The target was a bacterial DUF4442 domain-containing protein.

Target sequence: MGLKEIMATKMMRHFAKKNIPLLHFVEPSIVKLTDDEIEIKIPFKKKNKNHLGSMYFGVLTVGADASGGVLAMKLIKDSGRKISLIFKDLKAEFYKRAEGDTHFVCKDGKGIKDLIQKVIETKERQNMPLHIDAYVPSKQREPVAHFVLTLSLKLKE

Starting minibinder sequence: MKGYTFDEIVEKLKEAGKELGISEEEVALMVKLAVEGMKNIKTKKGKKLFKEKKKLLDKLDKIIKNKEPEAKKRFEEAAEALLDKVFA

Here is the predicted structure of the unmutated complex.
């Protein structure tokens, strides 16, 4: 993690404090952010846990949403164009209880860049799935959950 | 770095930067871009300042990449504290 990720984390938290209080509440950190990939960490704290002592699945959903959303918003900003972003749907599969700091990884940056270009060229709404894996690196290598969020982009005039 | 003033944080940032070979001028620019970038965040000037800040942080990340881990950590903690004051 470098100075750029520290800055990105504070910018994300500032935005969330004003606009998405639930995202601010869970205390997310950007561990890695490139044009191709993002990794967000959400801490294993009491406020983020369910009644059984694992990460609350709603918090895991916030982490997945933030990972896809921040990467897409970064790439939209880089394009210089005004593009609206929504997620049309969400699918989740939970493999194991998340019993530690949880890391959310999205590697769809190239696909998102291609989608942005297609939106600009066609001027039509464009959709693609984003894949986010959730990991607890302190416990195991395998993901504890997988999320698919359908990214939907449209030019704003 | 709770309880430290903005000026005390800037001094800590300069001290930690010196350990890493970062000049006081580079730290001063970092501080200036953080403060002015926030003040102008929604304007054309703010977009330009954000680009300049990104270039500076890329340069500083390269400078500190292979430096002693504890010295790097001290600089990063001071930088984080600076941003906490700026976004306060």
């Amino acid at each position: 993690m470098g100075l750029k990720e520290i800055m990105a984390t504070k910018m994300m938290r500032h935005f969330a404090k004003k606009n998405i209080p639930l995202l601010h509440f869970v205390e997310p950190s950007i561990v890695k952010l490139t044009d191709d990939e993002i990794e967000i960490k959400i801490p294993f704290k009491k406020k983020n846990k369910n009644h059984l002592g694992s990460m609350y699945f709603g918090v895991l959903t916030v982490g997945a949403d933030a990972s896809g959303g921040v990467l897409a918003m970064k790439l939209i900003k880089d394009s210089g164009r005004k593009i609206s972003l929504i997620f049309k749907d969400l699918k989740a599969e939970f493999y194991k209880r998340a019993e530690g700091d949880t890391h959310f990884v999205c590697k769809d940056g190239k696909g998102i860049k291609d989608l942005i270009q297609k939106v600009i060229e066609t001027k039509e709404r464009q959709n693609m799935p984003l894949h986010i894996d959730a990991y607890v690196p302190s416990k195991q290598r395998e993901p504890v959950a997988h999320f698919v969020l359908t990214l939907s982009l449209k030019l704003k005039e | 770095m709770k309880g430290y003033t903005f000026d005390e944080i800037v001094e800590k940032l300069k001290e930690a930067g010196k350990e890493l070979g970062i000049s006081e001028e580079e730290v001063a620019l970092m501080v200036k871009l953080a403060v002015e970038g926030m003040k102008n965040i929604k304007t054309k000037k703010g977009k330009k300042l954000f680009k300049e800040k990104k270039k500076l942080l890329d340069k500083l990340d390269k400078i500190i990449k292979n430096k002693e881990p504890e010295a790097k950590k001290r600089f990063e903690e001071a930088a984080e504290a600076l941003l906490d004051k700026v976004f306060a």

All structures and all changes in binding described here were computed, and none was checked by experiment.

## Variant 1: E76Y

E76Y, in binder helix 4, left predicted binding essentially unchanged. The glutamate had touched target I6, and the tyrosine also reached target G2 and L3, but binder E80 lost its salt bridge to target K10. The gain and loss may have offset each other. The starting sequence remained the working design.

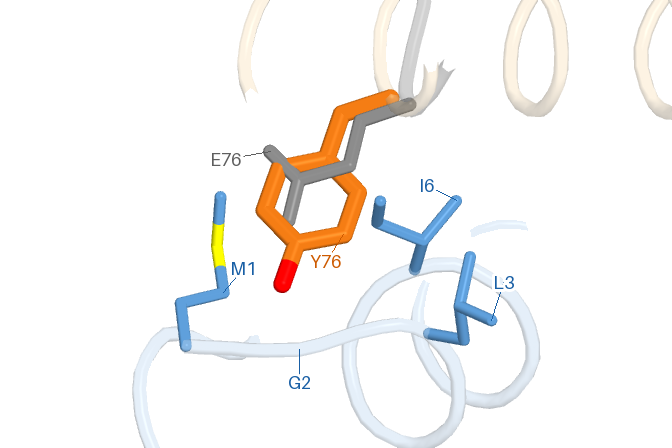
E76Y beside target M1, G2, L3 and I6, with the old side chain in gray, the new one in orange and target residues in blue. Each close-up shows one of several predicted models, with close polar atoms joined by dashes; the text counts only contacts that most of the models share.

## Variant 2: F75W

With F75W in helix 4, predicted binding was much weaker. Both rings rested against target L3, but in the variant binder I64 lost contact with that leucine, and binder L57 with target K4. The larger indole may have crowded the surrounding side chains. F75 was retained.

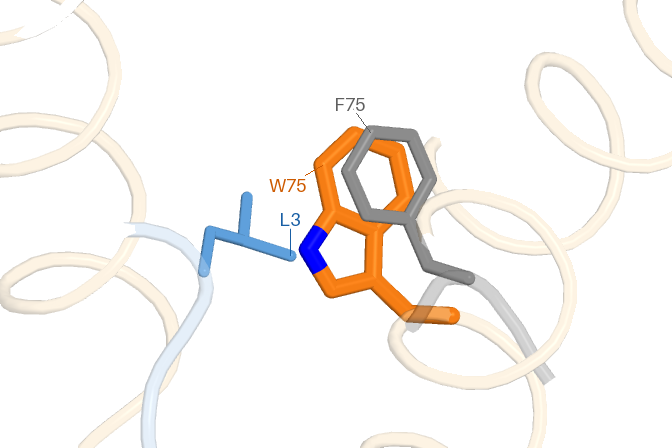
F75W shown with target L3.

## Variant 3: D61N, I64T and D84E

This combination ranked far lower and could not be placed reliably on the target. In helix 3, binder D61 had touched target G2 and L3 and hydrogen-bonded to the backbone of L3 and K4, while binder I64 had met L3. In helix 4, binder D84 had formed a salt bridge with target K10. A carboxylate suits the exposed backbone NH groups at the start of a helix, so neutralizing D61 may have been costly, but no substitution was isolated. None was kept.

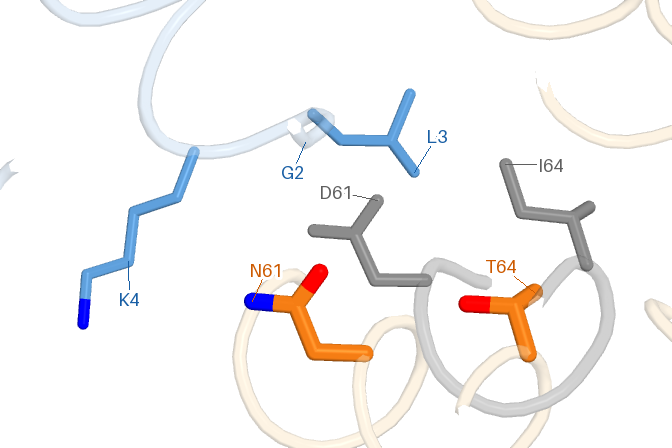
D61N and I64T near target G2, L3 and K4.

## Variant 4: L57R, F75D and F87L

These substitutions sharply reduced predicted binding and left the binder's position uncertain. Binder L57, in helix 3, had lain against target L3, K4 and M7. In helix 4, F75 had contacted target L3, and F87 had covered target K10, M11 and H14. Two charges introduced around a nonpolar leucine were a plausible cause, although the smaller side chain at 87 could also have contributed. All three were discarded.

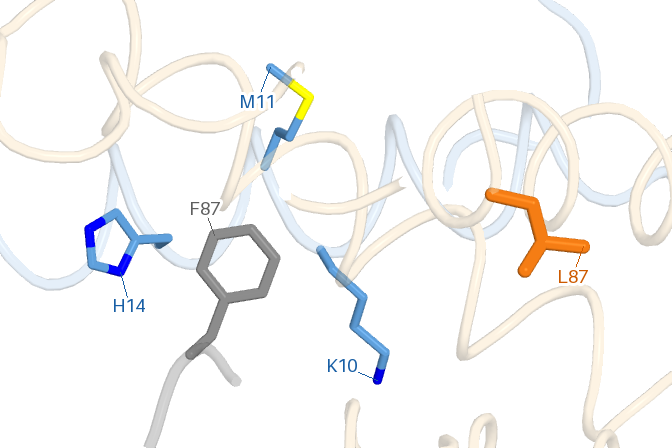
F87L with target K10, M11 and H14, the variant overlaid on the earlier design's pose.

## Variant 5: L83F

L83F, in helix 4, ranked about level with the working design. Like the leucine, the phenylalanine contacted target I6, M7 and K10. Binder D84 gained a packing contact with target K10, and binder F87 a backbone hydrogen bond to target H14, without evident benefit. The site appeared to tolerate a larger hydrophobic residue, but L83 stayed.

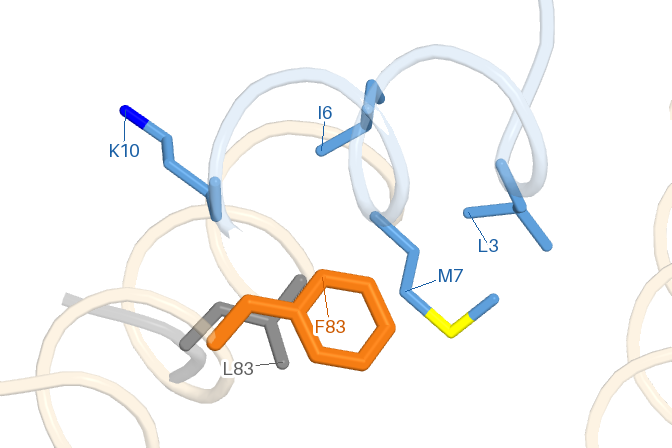
L83F among target L3, I6, M7 and K10.

## Variant 6: L57G

The predicted effect of L57G was strongly negative. The leucine had touched target L3, K4 and M7, whereas the glycine kept no consistent contact. Binder F50 also moved out of contact with target K77, binder D58 stopped packing against target K4, and binder K54 was no longer near the like charge of target K74. Glycine probably both stripped away nonpolar surface and destabilized helix 3. It was not adopted.

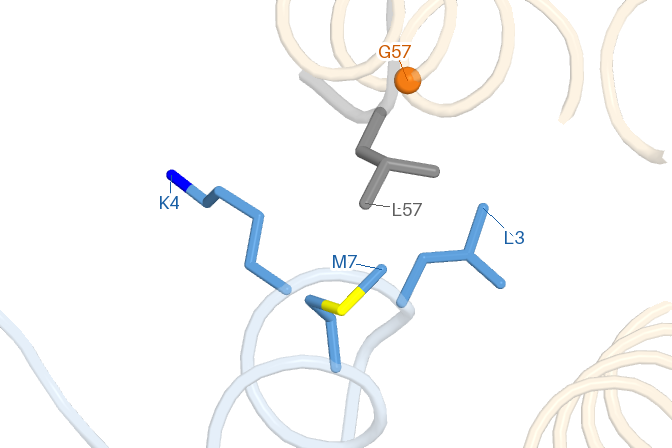
L57G opposite target L3, K4 and M7.

## Variant 7: K53I

K53I, in helix 3, outperformed the working design in silico. Lysine and isoleucine both lay against target M7, but an uncharged, nonpolar side chain was probably the better partner for methionine, particularly on a lysine-rich target helix. Binder F87 also reached M7, while binder F50 lost target K77 and binder K42 came near the like charge of target K18. This variant became the working design.

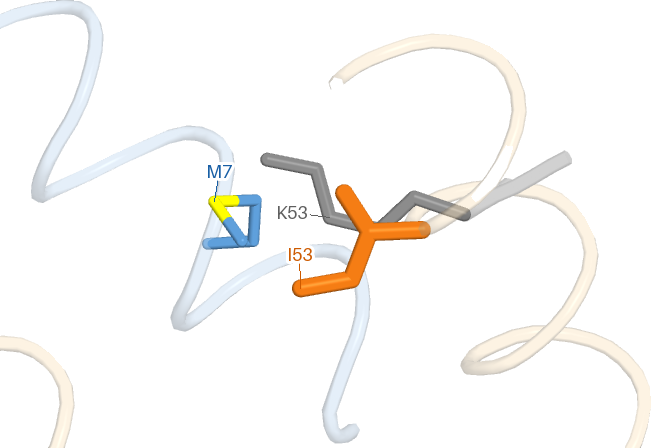
K53I next to target M7.

## Variant 8: L83V

Predicted binding fell steeply with L83V. The shorter valine still touched target M7 and K10 but no longer reached I6. Binder I53 and F87 both lost M7, and binder K42 drew away from target K18. The changes suggested that a full-length hydrophobic side chain at 83 helped seat its neighbors, and valine's poor helix propensity may have added to the cost. L83 was kept.

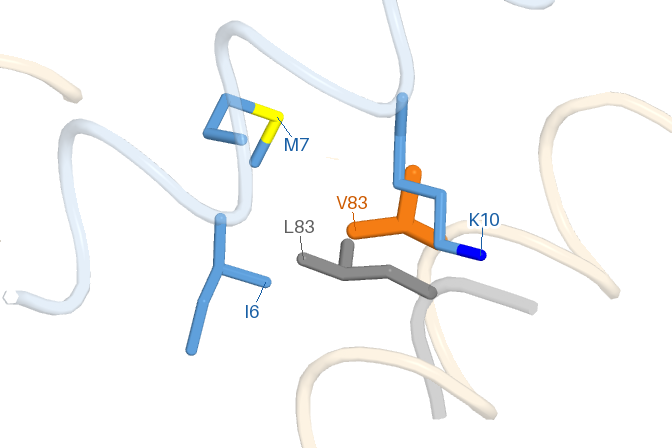
L83V facing target I6, M7 and K10.

## Variant 9: L83E

L83E underperformed by a wide margin in silico. The glutamate touched target M7 and hydrogen-bonded to its backbone, but gave up the leucine's contacts with target I6 and K10. That bond apparently did not repay the cost of placing a charge in a largely nonpolar site. The working design was unchanged.

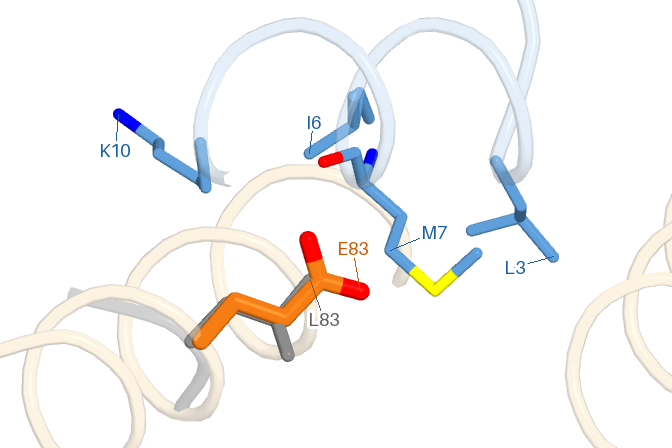
L83E with target L3, I6, M7 and K10.

## Variant 10: K54F

K54F, in helix 3, improved predicted binding. In the working design, the lysine had made no lasting contact with the target. The phenylalanine spread across target K4, M7, A8 and M11, residues on successive turns of the target helix. It probably helped by covering unused nonpolar surface while removing a positive charge near target lysines. K54F was carried forward alongside K53I.

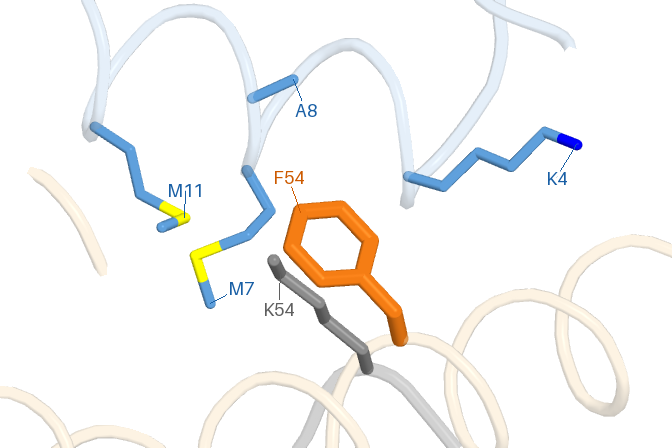
K54F alongside target K4, M7, A8 and M11.

## Variant 11: E24D

Predicted binding was about the same with E24D. Neither side chain at this helix 2 position engaged the target consistently, and the charge was preserved, which likely explained the neutral result. E24 was retained.

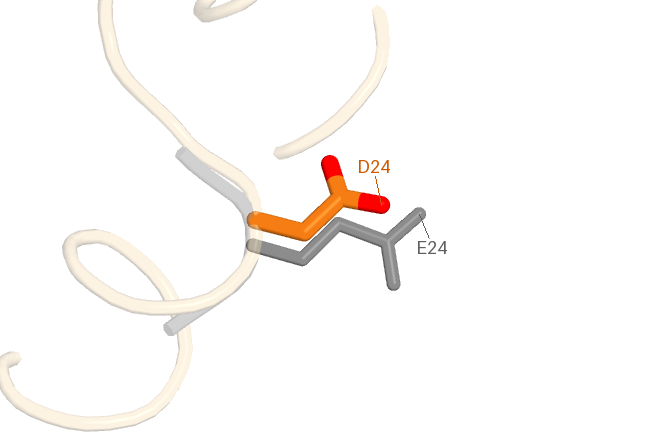
E24D, with no target residue close enough to be drawn.

## Variant 12: D58E, L83Q and D84N

Together, these substitutions made predicted binding far weaker. In helix 3, binder E58 preserved the aspartate's salt bridge to target K4 and added packing against it. Binder Q83 touched target M7 and hydrogen-bonded to its backbone but lost I6 and K10, as E83 had. Binder N84 replaced the salt bridge to target K10 with a hydrogen bond. The resemblance to L83E pointed toward position 83, although the contributions could not be separated. The set was dropped.

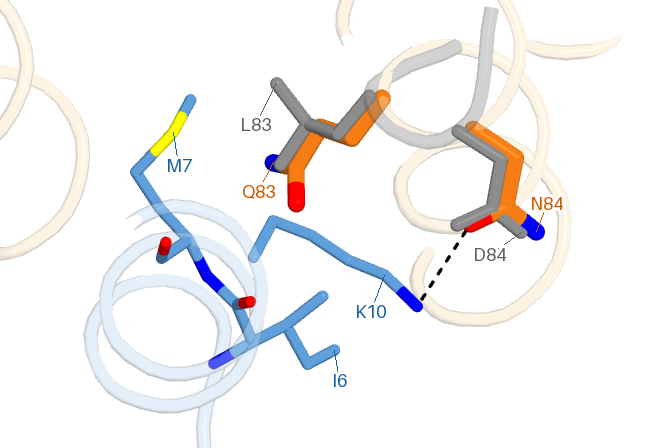
L83Q and D84N near target I6, M7 and K10.

## Variant 13: I53F, L57A and E76L

This variant ranked higher than the working design. Binder F53 maintained the isoleucine's contact with target M7, while A57 kept target L3 and K4 but no longer reached M7. Binder L76 extended the glutamate's contact with target I6 to G2 and L3. Elsewhere, binder M30 gained target L3, binder F50 gained M7, and binder I64 lost L3.

Unlike glycine, alanine offered a methyl group and favored a helix, and it may have left room for the neighboring rings. No single substitution could be credited, especially since Y76 had reached the same target residues as L76 without benefit. All three entered the working design.

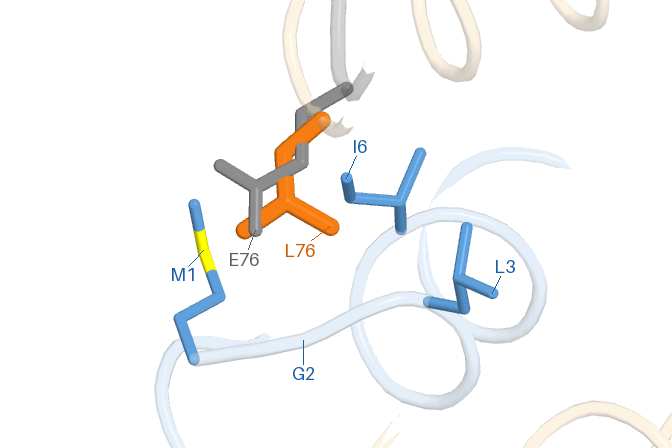
E76L beside target M1, G2, L3 and I6.

## Variant 14: F50M

F50M, in helix 3, had little predicted effect. The methionine preserved the phenylalanine's contacts with target M7 and M11. Binder M38 shifted from target H14 to M11, and binder I41 lost H14. Nonpolar bulk seemed to matter more here than an aromatic ring. F50 remained.

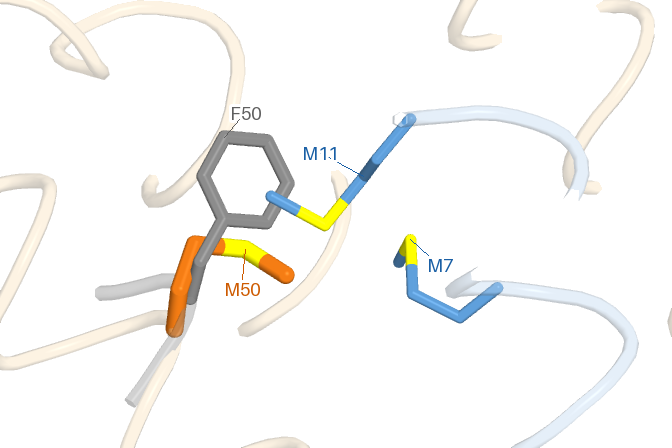
F50M against target M7 and M11.

## Variant 15: M30Q

With M30Q in helix 2, the ranking hardly moved. Glutamine, similar in length to methionine, still touched target L3. Binder F53 gained L3 as binder F75 lost it, and binder L83 regained target K10. This contact evidently tolerated a neutral polar residue, but the substitution was not carried forward.

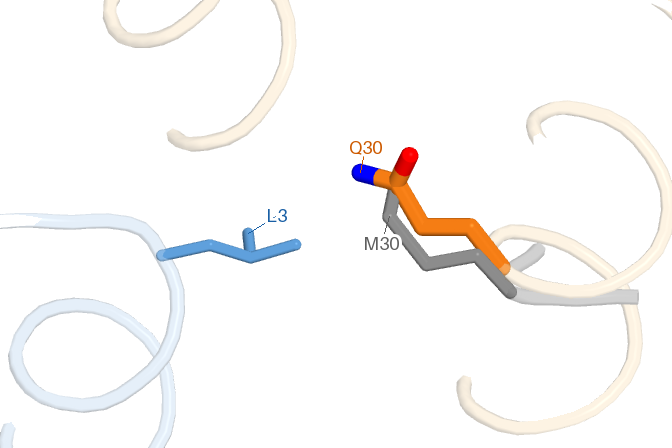
M30Q next to target L3.

## Variant 16: A34Q

Predicted binding was weaker with A34Q, also in helix 2. The alanine had only grazed target M7, whereas the glutamine made fuller contact, and binder L83 again reached target K10. These added contacts did not explain the decline, though a polar amide may have been poorly accommodated among the hydrophobic residues around M7. A34 was kept.

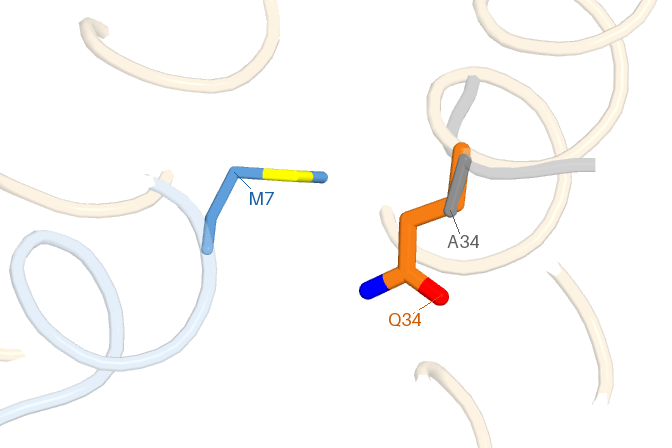
A34Q facing target M7.

## Variant 17: A57P, D84E and F87R

This combination ranked far lower, and no dependable binding arrangement emerged. Binder A57 had contacted target L3 and K4, D84 had paired with target K10, and F87 had covered target M7, K10, M11 and H14. Proline could have distorted helix 3, and arginine could have been repelled by target K10. Neither explanation was tested alone, nor was the longer acid at 84. The working design stood.

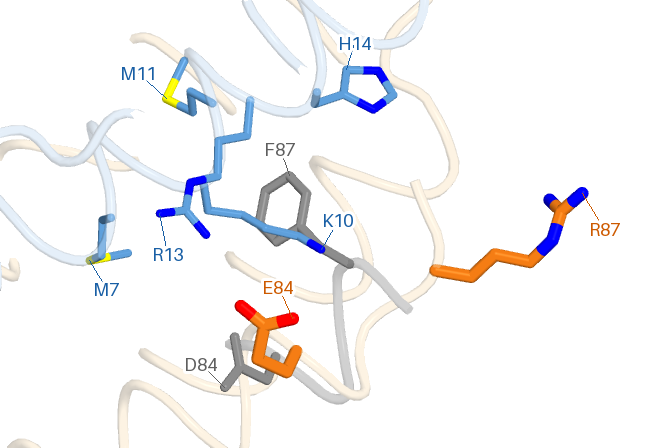
F87R and D84E with target M7, K10, M11, R13 and H14.

## Variant 18: F54L, L83A and F87L

The predicted effect of these substitutions was negative. Binder L54 kept only target K4, losing M7, A8 and M11. Binder A83 touched target M7 and K10 but not I6, and L87 retained target K10, M11 and H14 but lost M7. Binder M38 moved from target H14 to M7 and M11, binder I41 moved from H14 to M11, and binder F75 lost target L3. The rearrangement apparently did not compensate for three smaller side chains, none of which was adopted.

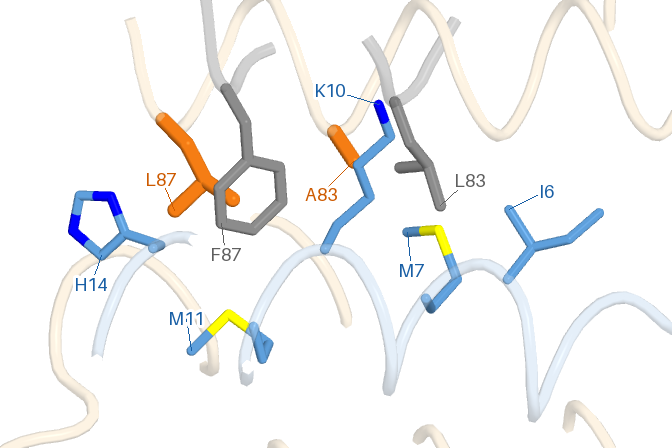
F87L and L83A near target I6, M7, K10, M11 and H14.

## Final design and target preferences

The best design was variant 13, which carried K53F, K54F, L57A and E76L relative to the start. It ranked far higher than the starting design, and its interface was predicted with confidence.

Final sequence: MKGYTFDEIVEKLKEAGKELGISEEEVALMVKLAVEGMKNIKTKKGKKLFKEFFKLADKLDKIIKNKEPEAKKRFLEAAEALLDKVFA

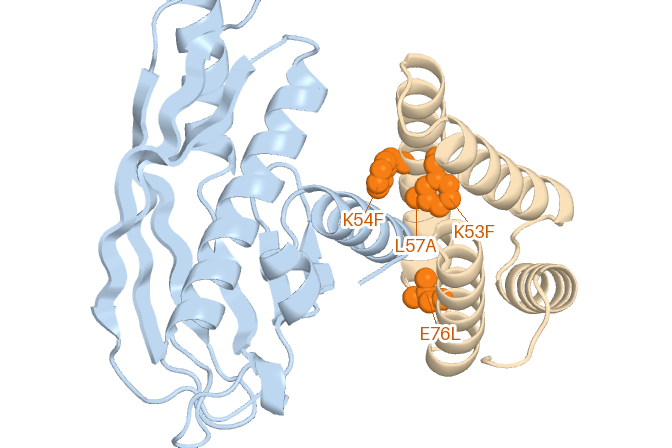
The final complex, with the target in pale blue, the binder in pale orange and side chains that differ from the start as orange spheres.

The predictions favored hydrophobic coverage of the target's N-terminal helix, along L3, I6, M7, A8 and M11. The clearest gains came from nonpolar residues at binder positions 53 and 54, with phenylalanine at 54 spanning much of that surface. Position 83 favored leucine or phenylalanine, both able to reach target I6, and position 50 accepted phenylalanine or methionine. Binder A57, F75 and L76 lay around target L3, and F87 extended the coverage to target H14, although A57, L76 and F87 were assessed only in combinations.

Acidic residues bordered this surface: binder D58 paired with target K4, E80 and D84 with target K10, and D61 with the backbone of target L3 and K4. Their individual importance was not established.

The predictions disfavored valine or glutamate at binder position 83, glycine at 57, tryptophan at 75 and glutamine at 34. Combinations that put charges or proline into the nonpolar face, or shrank several of its large side chains at once, also ranked lower.